# Substitutions in a Minibinder Directed at YbeY

The target was the endoribonuclease YbeY from Bacillota.

Target sequence: MLIVAYDNRSDIEIEDTALEEIEDAMMRTLLHQEVEIECEISFSFVSPDEIKELNAEYRKKDTVTDVLSFPMHEDFCKNKKAIICDNPYLPLLLGDIVICTRQAEIQAKEYGNTFTRELSYLSVHSVLHLLGYDHMEEADKLLMRSIEKEIMNDD

Starting binder sequence: MSEEEREELLEEMRRLLRKIKRKLEEHGGPFAQALRRRGRRFIENYAEHHGLEVDVEEILDEVMN

In silico complex, binder last:
Amino acid sequence: MLIVAYDNRSDIEIEDTALEEIEDAMMRTLLHQEVEIECEISFSFVSPDEIKELNAEYRKKDTVTDVLSFPMHEDFCKNKKAIICDNPYLPLLLGDIVICTRQAEIQAKEYGNTFTRELSYLSVHSVLHLLGYDHMEEADKLLMRSIEKEIMNDD
Amino acid sequence: MSEEEREELLEEMRRLLRKIKRKLEEHGGPFAQALRRRGRRFIENYAEHHGLEVDVEEILDEVMN
Repeated sequence: MLIVAYDNRSDIEIEDTALEEIEDAMMRTLLHQEVEIECEISFSFVSPDEIKELNAEYRKKDTVTDVLSFPMHEDFCKNKKAIICDNPYLPLLLGDIVICTRQAEIQAKEYGNTFTRELSYLSVHSVLHLLGYDHMEEADKLLMRSIEKEIMNDD
Repeated sequence: MSEEEREELLEEMRRLLRKIKRKLEEHGGPFAQALRRRGRRFIENYAEHHGLEVDVEEILDEVMN
């Protein structure tokens, strides 16, 4: 089971049906990766100014971006059996996802996607990062893209 | 439940809550707003599991400050 703590600090409202679709896509990602323990994700929708500040502070890039991911467990996919929640009263916190709603809106129009579908793609991509995937190498990029495509084809 | 047993449970609750705080503070990033929500969820779950009656916001204020 997945618990998502949403916090919308942006000026774009997100419909409940869109949140349900995003959450479903994130749950399908966890199932695809065989993560069956109870998990929690902190999920924020922010302005271009706020994500630029976060990008500068945590990535040393003074620019707007579409999404930032902050994993709690850097080696999750390599150590699935070793990573358990050490608090029996809480789900395992995977980390934080931060999406710039305005940038996602621009990209949705550019790619010919609905806003909801674009948010879902960014969310699936971010969950893979929370699980320890990266795309610094070309093989890693191809792997992530193949997983994302598989999950989103049935959306 | 004896008063001694209740105090032991509350002491353990506070210890676990401080551990939650330290983990999120050490992680860095933009977790500040999630910290209080996660702490509240913990206190509620712990109290329910052990049959304790607690003032959730009072305990949060005590530990999260």

All structures and outcomes described here were predicted by computation, and none was measured in an experiment.

## Step 1. F42D

Phe42, in the binder's second helix, packed against target Asn87, Tyr89 and Leu90. With F42D, predicted affinity fell far below that of the starting design. No reliable bound arrangement emerged, so the new contacts could not be described. Placing a short, charged side chain against a largely nonpolar patch probably cost both packing and hydration. The starting sequence remained the working design.

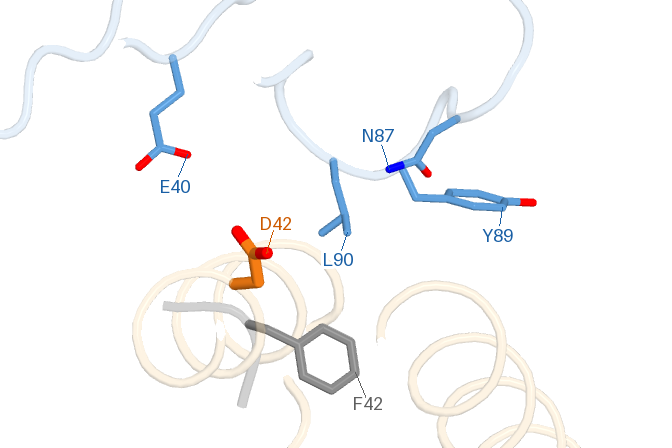
F42D near target Glu40, Asn87, Tyr89 and Leu90, with the old side chain in gray, the new one in orange and target residues in blue. Here and below, any dashes link polar atoms that lie close in one sampled model; the discussion ignores those that don't recur across predictions.

## Step 2. R37I

Arg37, also in the second helix, only grazed target Ala5, Asp7 and Ser42. R37I was predicted to leave complex formation essentially unaffected and was not kept. Isoleucine merely brushed target Ala5 and Tyr6, apparently exchanging one marginal interaction for another.

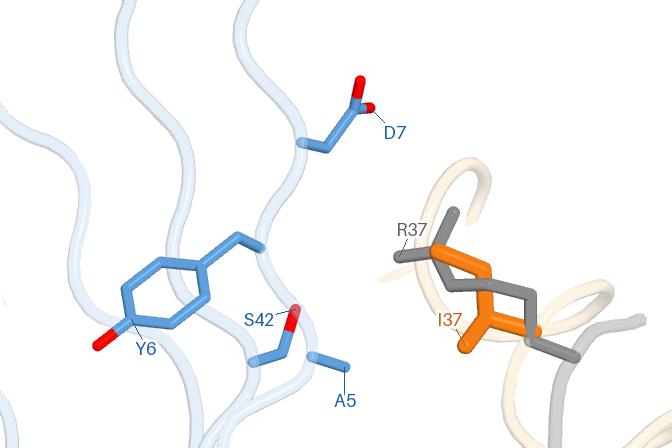
R37I beside target Ala5, Tyr6, Asp7 and Ser42.

## Step 3. L16M+R37H

Leu16, in the binder's first helix, rested on target Tyr89, while Arg37 made only its glancing contacts. The modelled grip of the L16M+R37H variant tightened, and it became the working design.

Met16 stayed against target Tyr89, and His37 settled onto target Ala5. Elsewhere, binder His27 gained a hydrogen bond to the backbone of target Met72, while binder Lys19 lost its salt bridge to target Asp86. Closer packing may explain the gain, but neither substitution could be credited alone.

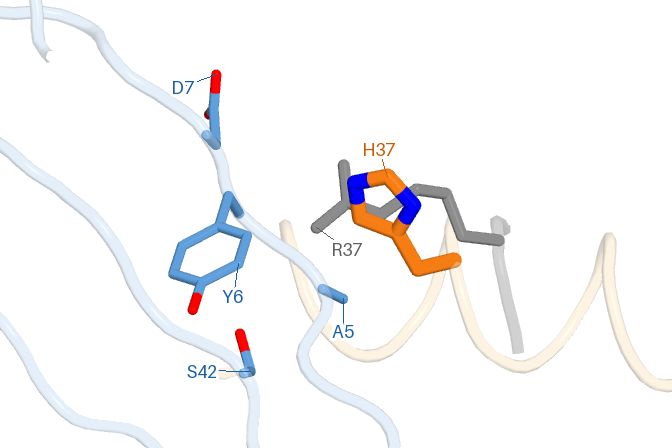
R37H beside target Ala5, Tyr6, Asp7 and Ser42.

## Step 4. Y46F

Tyr46, in the second helix, lay against target Tyr89. Y46F retained about the same predicted affinity and was not adopted. Phenylalanine made the same contact, suggesting that the binder's hydroxyl group contributed little here.

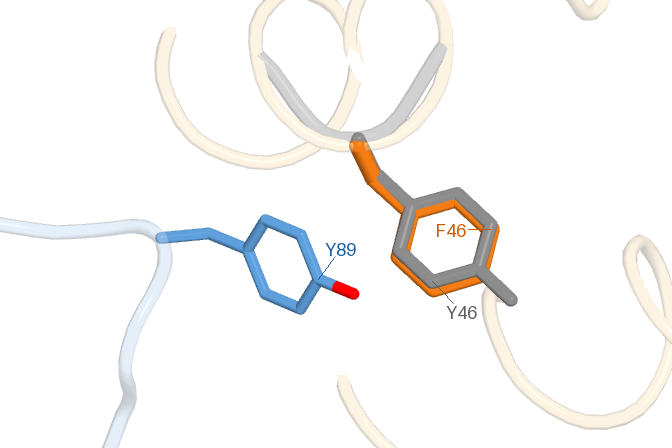
Y46F beside target Tyr89.

## Step 5. A34T+R41Y

In the second helix, Ala34 scarcely reached target Ser42, whereas Arg41 formed a salt bridge with target Glu40 and packed against it and Leu90. A34T+R41Y was predicted to disfavor complex formation and was set aside.

Thr34 hydrogen-bonded to target Ser42 and Asp96 and touched Leu93. Tyr41 lay against target Ile3 and Pro91, without the salt bridge. The first helix regained its Lys19 salt bridge but lost contacts with target Met72. Losing the charge pair with target Glu40 may have outweighed the new bonds, although the threonine could also have been responsible.

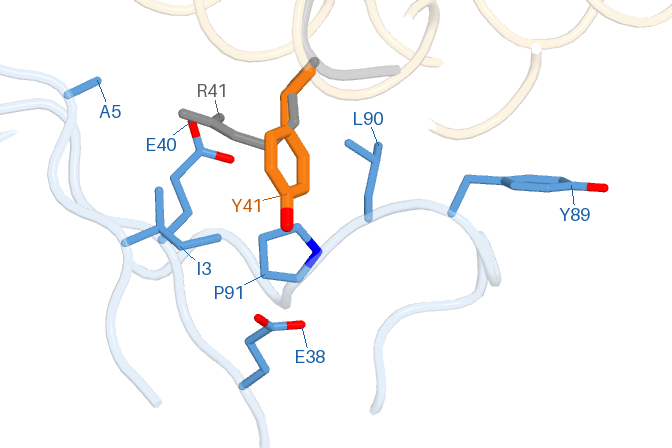
R41Y among target Ile3, Glu40, Leu90 and Pro91.

## Step 6. K19E+R38K

Lys19, in the first helix, made only slight contact with target Asp86. Arg38, in the second, formed a salt bridge with target Glu40, lay along Leu90 and Leu93, and hydrogen-bonded to the Pro91 backbone. The computed grip of the K19E+R38K variant loosened greatly, and the pair was discarded.

Lys38 preserved the contacts with target Glu40 and Leu93 but not the others, and Glu19 found no steady partner. Binder His27, Pro30 and His37 also lost contacts. Lysine probably could not reproduce the reach and bonding of arginine's guanidinium group, and glutamate may have been repelled by target Asp86.

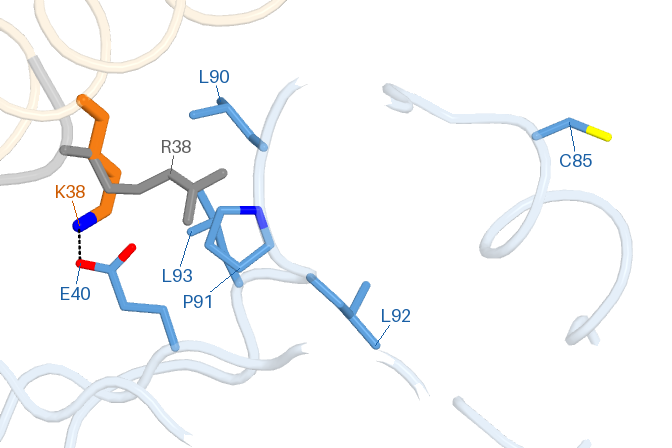
R38K among target Glu40, Leu90, Pro91 and Leu93.

## Step 7. F31N

Phe31, in the loop between the binder's first two helices, packed against target Phe70, Met72, Gly95 and Asp96. F31N improved predicted affinity and was carried forward.

Asn31 took different partners, hydrogen-bonding to Ser42 and Ser44 on a target strand, including the Ser42 backbone. Binder His27 exchanged its bonds to the backbone of target Pro71 and Met72 for packing against Phe70 and a hydrogen bond to Asp96. Binder Leu24 left target Met72, and binder Lys19 regained its salt bridge. The amide appeared to suit the polar strand surface, though the surrounding rearrangement may have supplied part of the benefit.

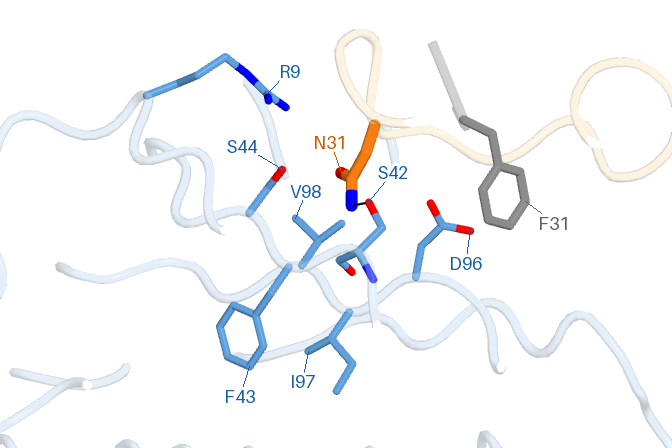
F31N near target Ser42, Ser44 and Asp96, with the old binder superimposed on the new pose.

## Step 8. N45W+H49M

In the second helix, Asn45 hydrogen-bonded to the backbone of target Tyr89, and His49 packed against the same residue. N45W+H49M was predicted to disfavor complex formation strongly and was dropped. The binder could not be placed with confidence, leaving no contacts to explain the result. One possibility is that the bulky tryptophan broke the backbone bond and crowded the target loop.

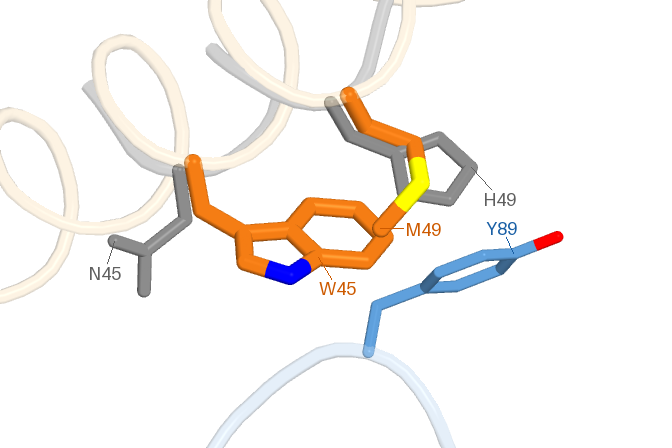
N45W+H49M beside target Tyr89.

## Step 9. H27Y+L35P

His27, at the end of the first helix, touched target Phe70 and Met72 and hydrogen-bonded to Asp96. Leu35, in the second helix, had no persistent target contact. The modelled grip of the H27Y+L35P variant tightened, and both substitutions entered the working design.

Tyr27 kept those interactions, added packing against target Asp96, and hydrogen-bonded to the backbones of Phe70 and Asp96. The backbone of binder Gly29 bonded to target Tyr58, binder Asn31 traded target Ser42 for Asp7, and binder His37 lost its packing on target Ala5. Tyrosine's longer reach offered a plausible explanation. However, Pro35, though it had no steady target contact, might have reshaped the nearby loop.

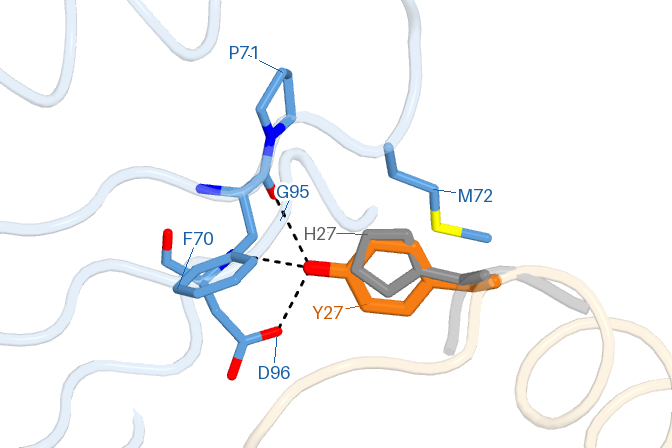
H27Y among target Phe70, Pro71, Met72 and Asp96.

## Step 10. N31K+H49L

Asn31 of the binder loop now hydrogen-bonded to target Asp7 and Ser44, and binder His49 still rested on target Tyr89. N31K+H49L diminished predicted affinity and was not kept.

Leu49 maintained the packing. Lys31 formed a salt bridge with target Asp7 but came close to the positively charged Arg9. Binder Gly29 lost its bond to target Tyr58, and binder Arg41 its contact with target Leu90. Repulsion and lost hydrogen bonds may have cost more than the new salt bridge provided.

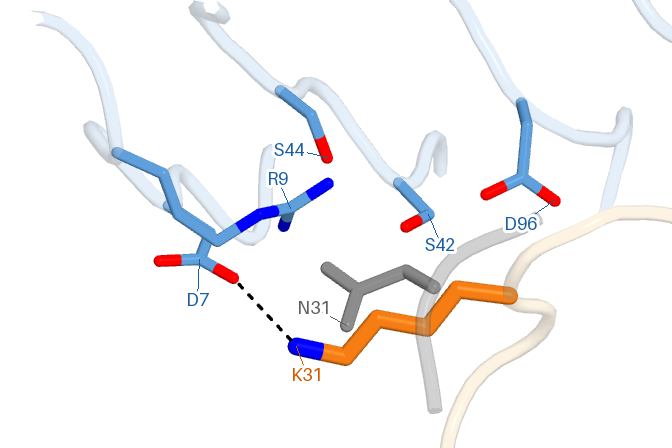
N31K near target Asp7, Arg9 and Ser44.

## Step 11. I20Q+P30K

Ile20, in the first helix, contacted target Leu90, and Pro30, in the binder loop, sat against target Leu54, Phe70 and Asp96. I20Q+P30K was computed to disfavor complex formation, so the working design stood.

Gln20 still touched target Leu90. Lys30 packed more widely, and its backbone bonded to target Arg9, Ser44 and Asp96. However, binder Gly28 and Gly29 lost their bonds to target Tyr58, and binder Tyr27 no longer packed against target Phe70. Proline's rigidity may have organized the loop, and glutamine may have been too polar a partner for leucine.

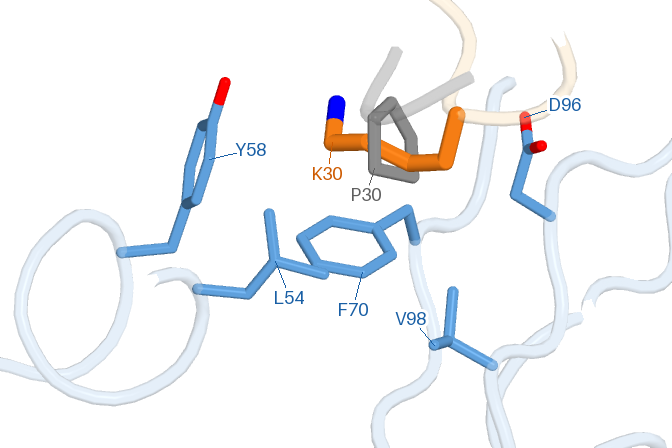
P30K among target Leu54, Tyr58, Phe70, Asp96 and Val98.

## Step 12. N31T

Binder Asn31, the partner of target Asp7 and Ser44, was next replaced alone. The predicted grip of the N31T variant loosened, and asparagine was retained. Thr31 bonded to target Asp96 instead, and binder Gly29 and Arg41 lost the same contacts as in step 10. Polarity alone seemed insufficient, probably because the shorter, branched threonine could not span the partners of the amide.

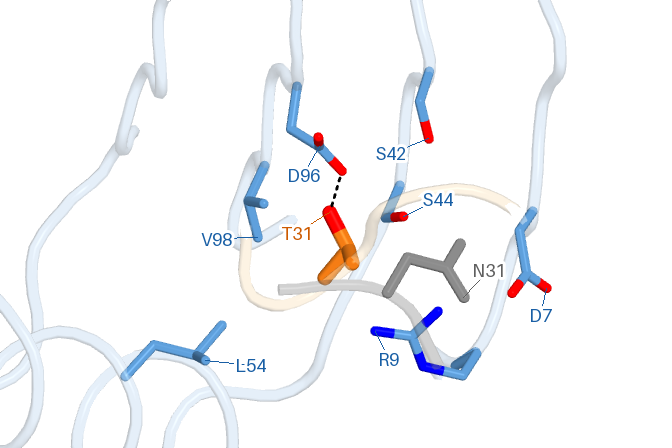
N31T near target Asp7, Ser44 and Asp96.

## Step 13. H49Y

His49, in the second helix, leaned on target Tyr89. With H49Y, computed affinity stayed about level, and the substitution was not adopted. Tyrosine packed against the same residue, so the larger ring apparently added little.

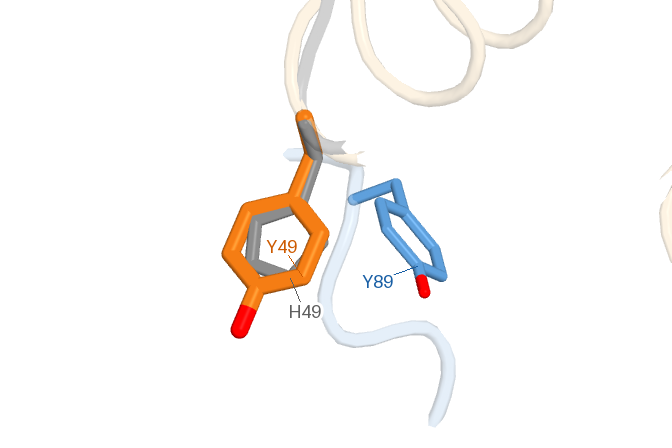
H49Y beside target Tyr89.

## Step 14. K23Y+R38N

Lys23, in the first helix, formed a salt bridge with target Asp86, while binder Arg38 engaged target Glu40, Leu90, Pro91 and Leu93. K23Y+R38N was predicted to disfavor complex formation and was rejected.

Tyr23 packed against target Met72 and His73 and hydrogen-bonded to the latter, but Asn38 kept only the Leu93 contact. Contacts around the binder loop also shifted. Removing the salt bridges to both acidic residues was a likely cause, though the share of each substitution was unknown.

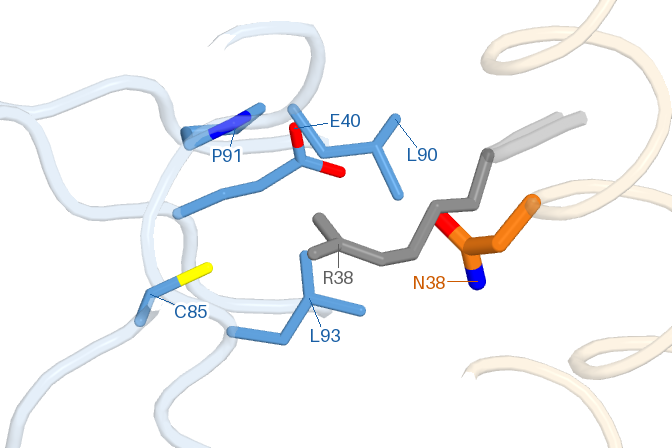
R38N among target Glu40, Leu90, Pro91 and Leu93.

## Step 15. Y46L

Binder Tyr46 still lay against target Tyr89. The modelled grip of the Y46L variant neither tightened nor loosened appreciably, and tyrosine stayed. Leucine preserved the contact. Together with step 4, this suggested that nonpolar bulk sufficed here, with or without a ring.

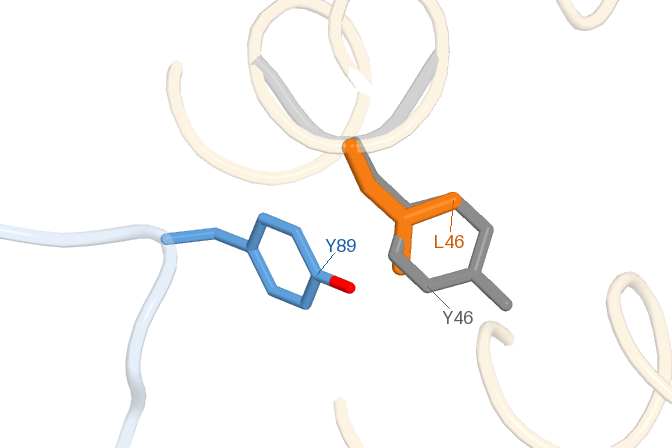
Y46L beside target Tyr89.

## Step 16. M16L+A34G

Binder Met16 rested on target Tyr89, and binder Ala34 skimmed target Ser42. M16L+A34G diminished predicted affinity and was not carried forward.

The restored Leu16 still contacted target Tyr89, while Gly34 had no stable partner. The binder loop gained backbone bonds to target Asp96 but lost those to Tyr58, along with its packing on Leu54. Glycine may have loosened the second helix and shifted the loop, although the loss of methionine could also have mattered.

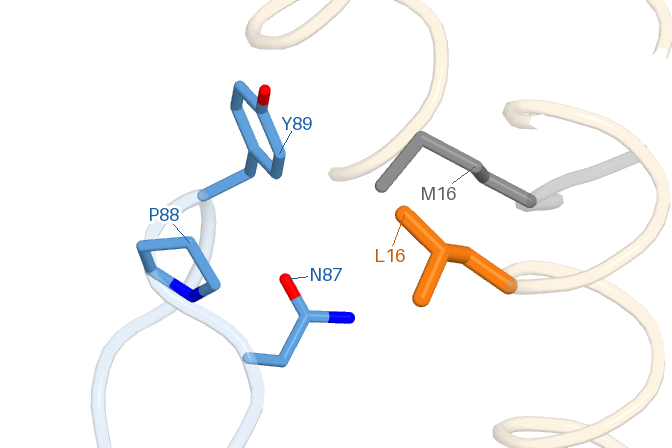
M16L near target Asn87, Pro88 and Tyr89.

## Step 17. M16I+F42Y

Binder Met16 and Phe42 both touched target Tyr89, and the phenylalanine also reached target Asn87 and Leu90. M16I+F42Y was predicted to disfavor complex formation and was set aside.

Ile16 only grazed target Asn87, while Tyr42 kept target Tyr89 and Leu90 but lost Asn87. Binder Asn45 gained packing on target Tyr89, and binder Lys19 lost its salt bridge. The branched isoleucine, the added hydroxyl or both may have fitted this target loop less well.

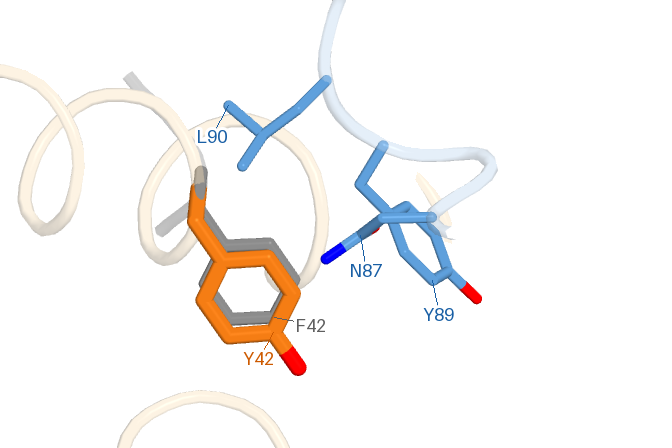
F42Y near target Asn87, Tyr89 and Leu90.

## The resulting design

The best design was the working design from step 9, carrying L16M+H27Y+F31N+L35P+R37H. Its predicted binding was far better than that of the starting design, and its interface was modelled with confidence.

Final binder sequence: MSEEEREELLEEMRRMLRKIKRKLEEYGGPNAQAPRHRGRRFIENYAEHHGLEVDVEEILDEVMN

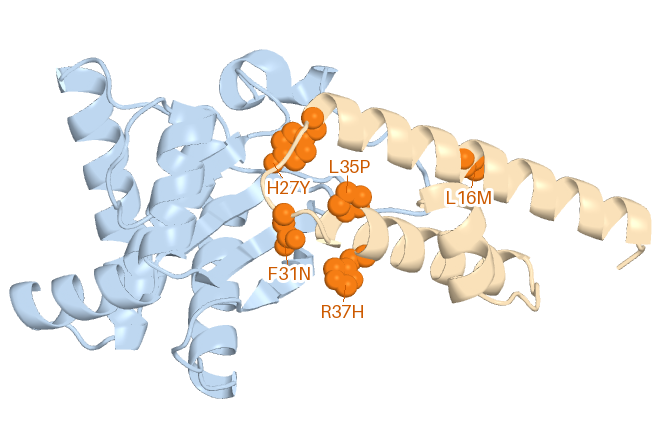
The final complex, with the target in pale blue, the binder in pale orange and side chains that differ from the start as orange spheres.

## What the predictions favored

The predictions favored a binder that enclosed target Tyr89 and Leu90 with Met16, Ile20 and especially Phe42, while binder Asn45 and His50 hydrogen-bonded to that tyrosine. Binder position 46 accepted tyrosine, phenylalanine or leucine, and position 49 histidine or tyrosine. Around this patch, positive side chains met the target's acids: binder Lys19 and Lys23 paired with Asp86, and binder Arg38 and Arg41 with Glu40.

At the binder loop, the favored arrangement placed Tyr27 against target Phe70, Met72 and Asp96, with the backbones of binder Gly28 and Gly29 bonded to target Tyr58. It also had a rigid proline at position 30 and a small, neutral amide at 31, where asparagine fared better than phenylalanine or threonine.

The predictions argued most directly against aspartate at binder position 42. With less certainty, because the substitutions came in pairs, they also argued against replacing either interface arginine, placing an acid at 19 or a lysine at 31, adding bulk at 45, or pulling the binder loop away from target Tyr58.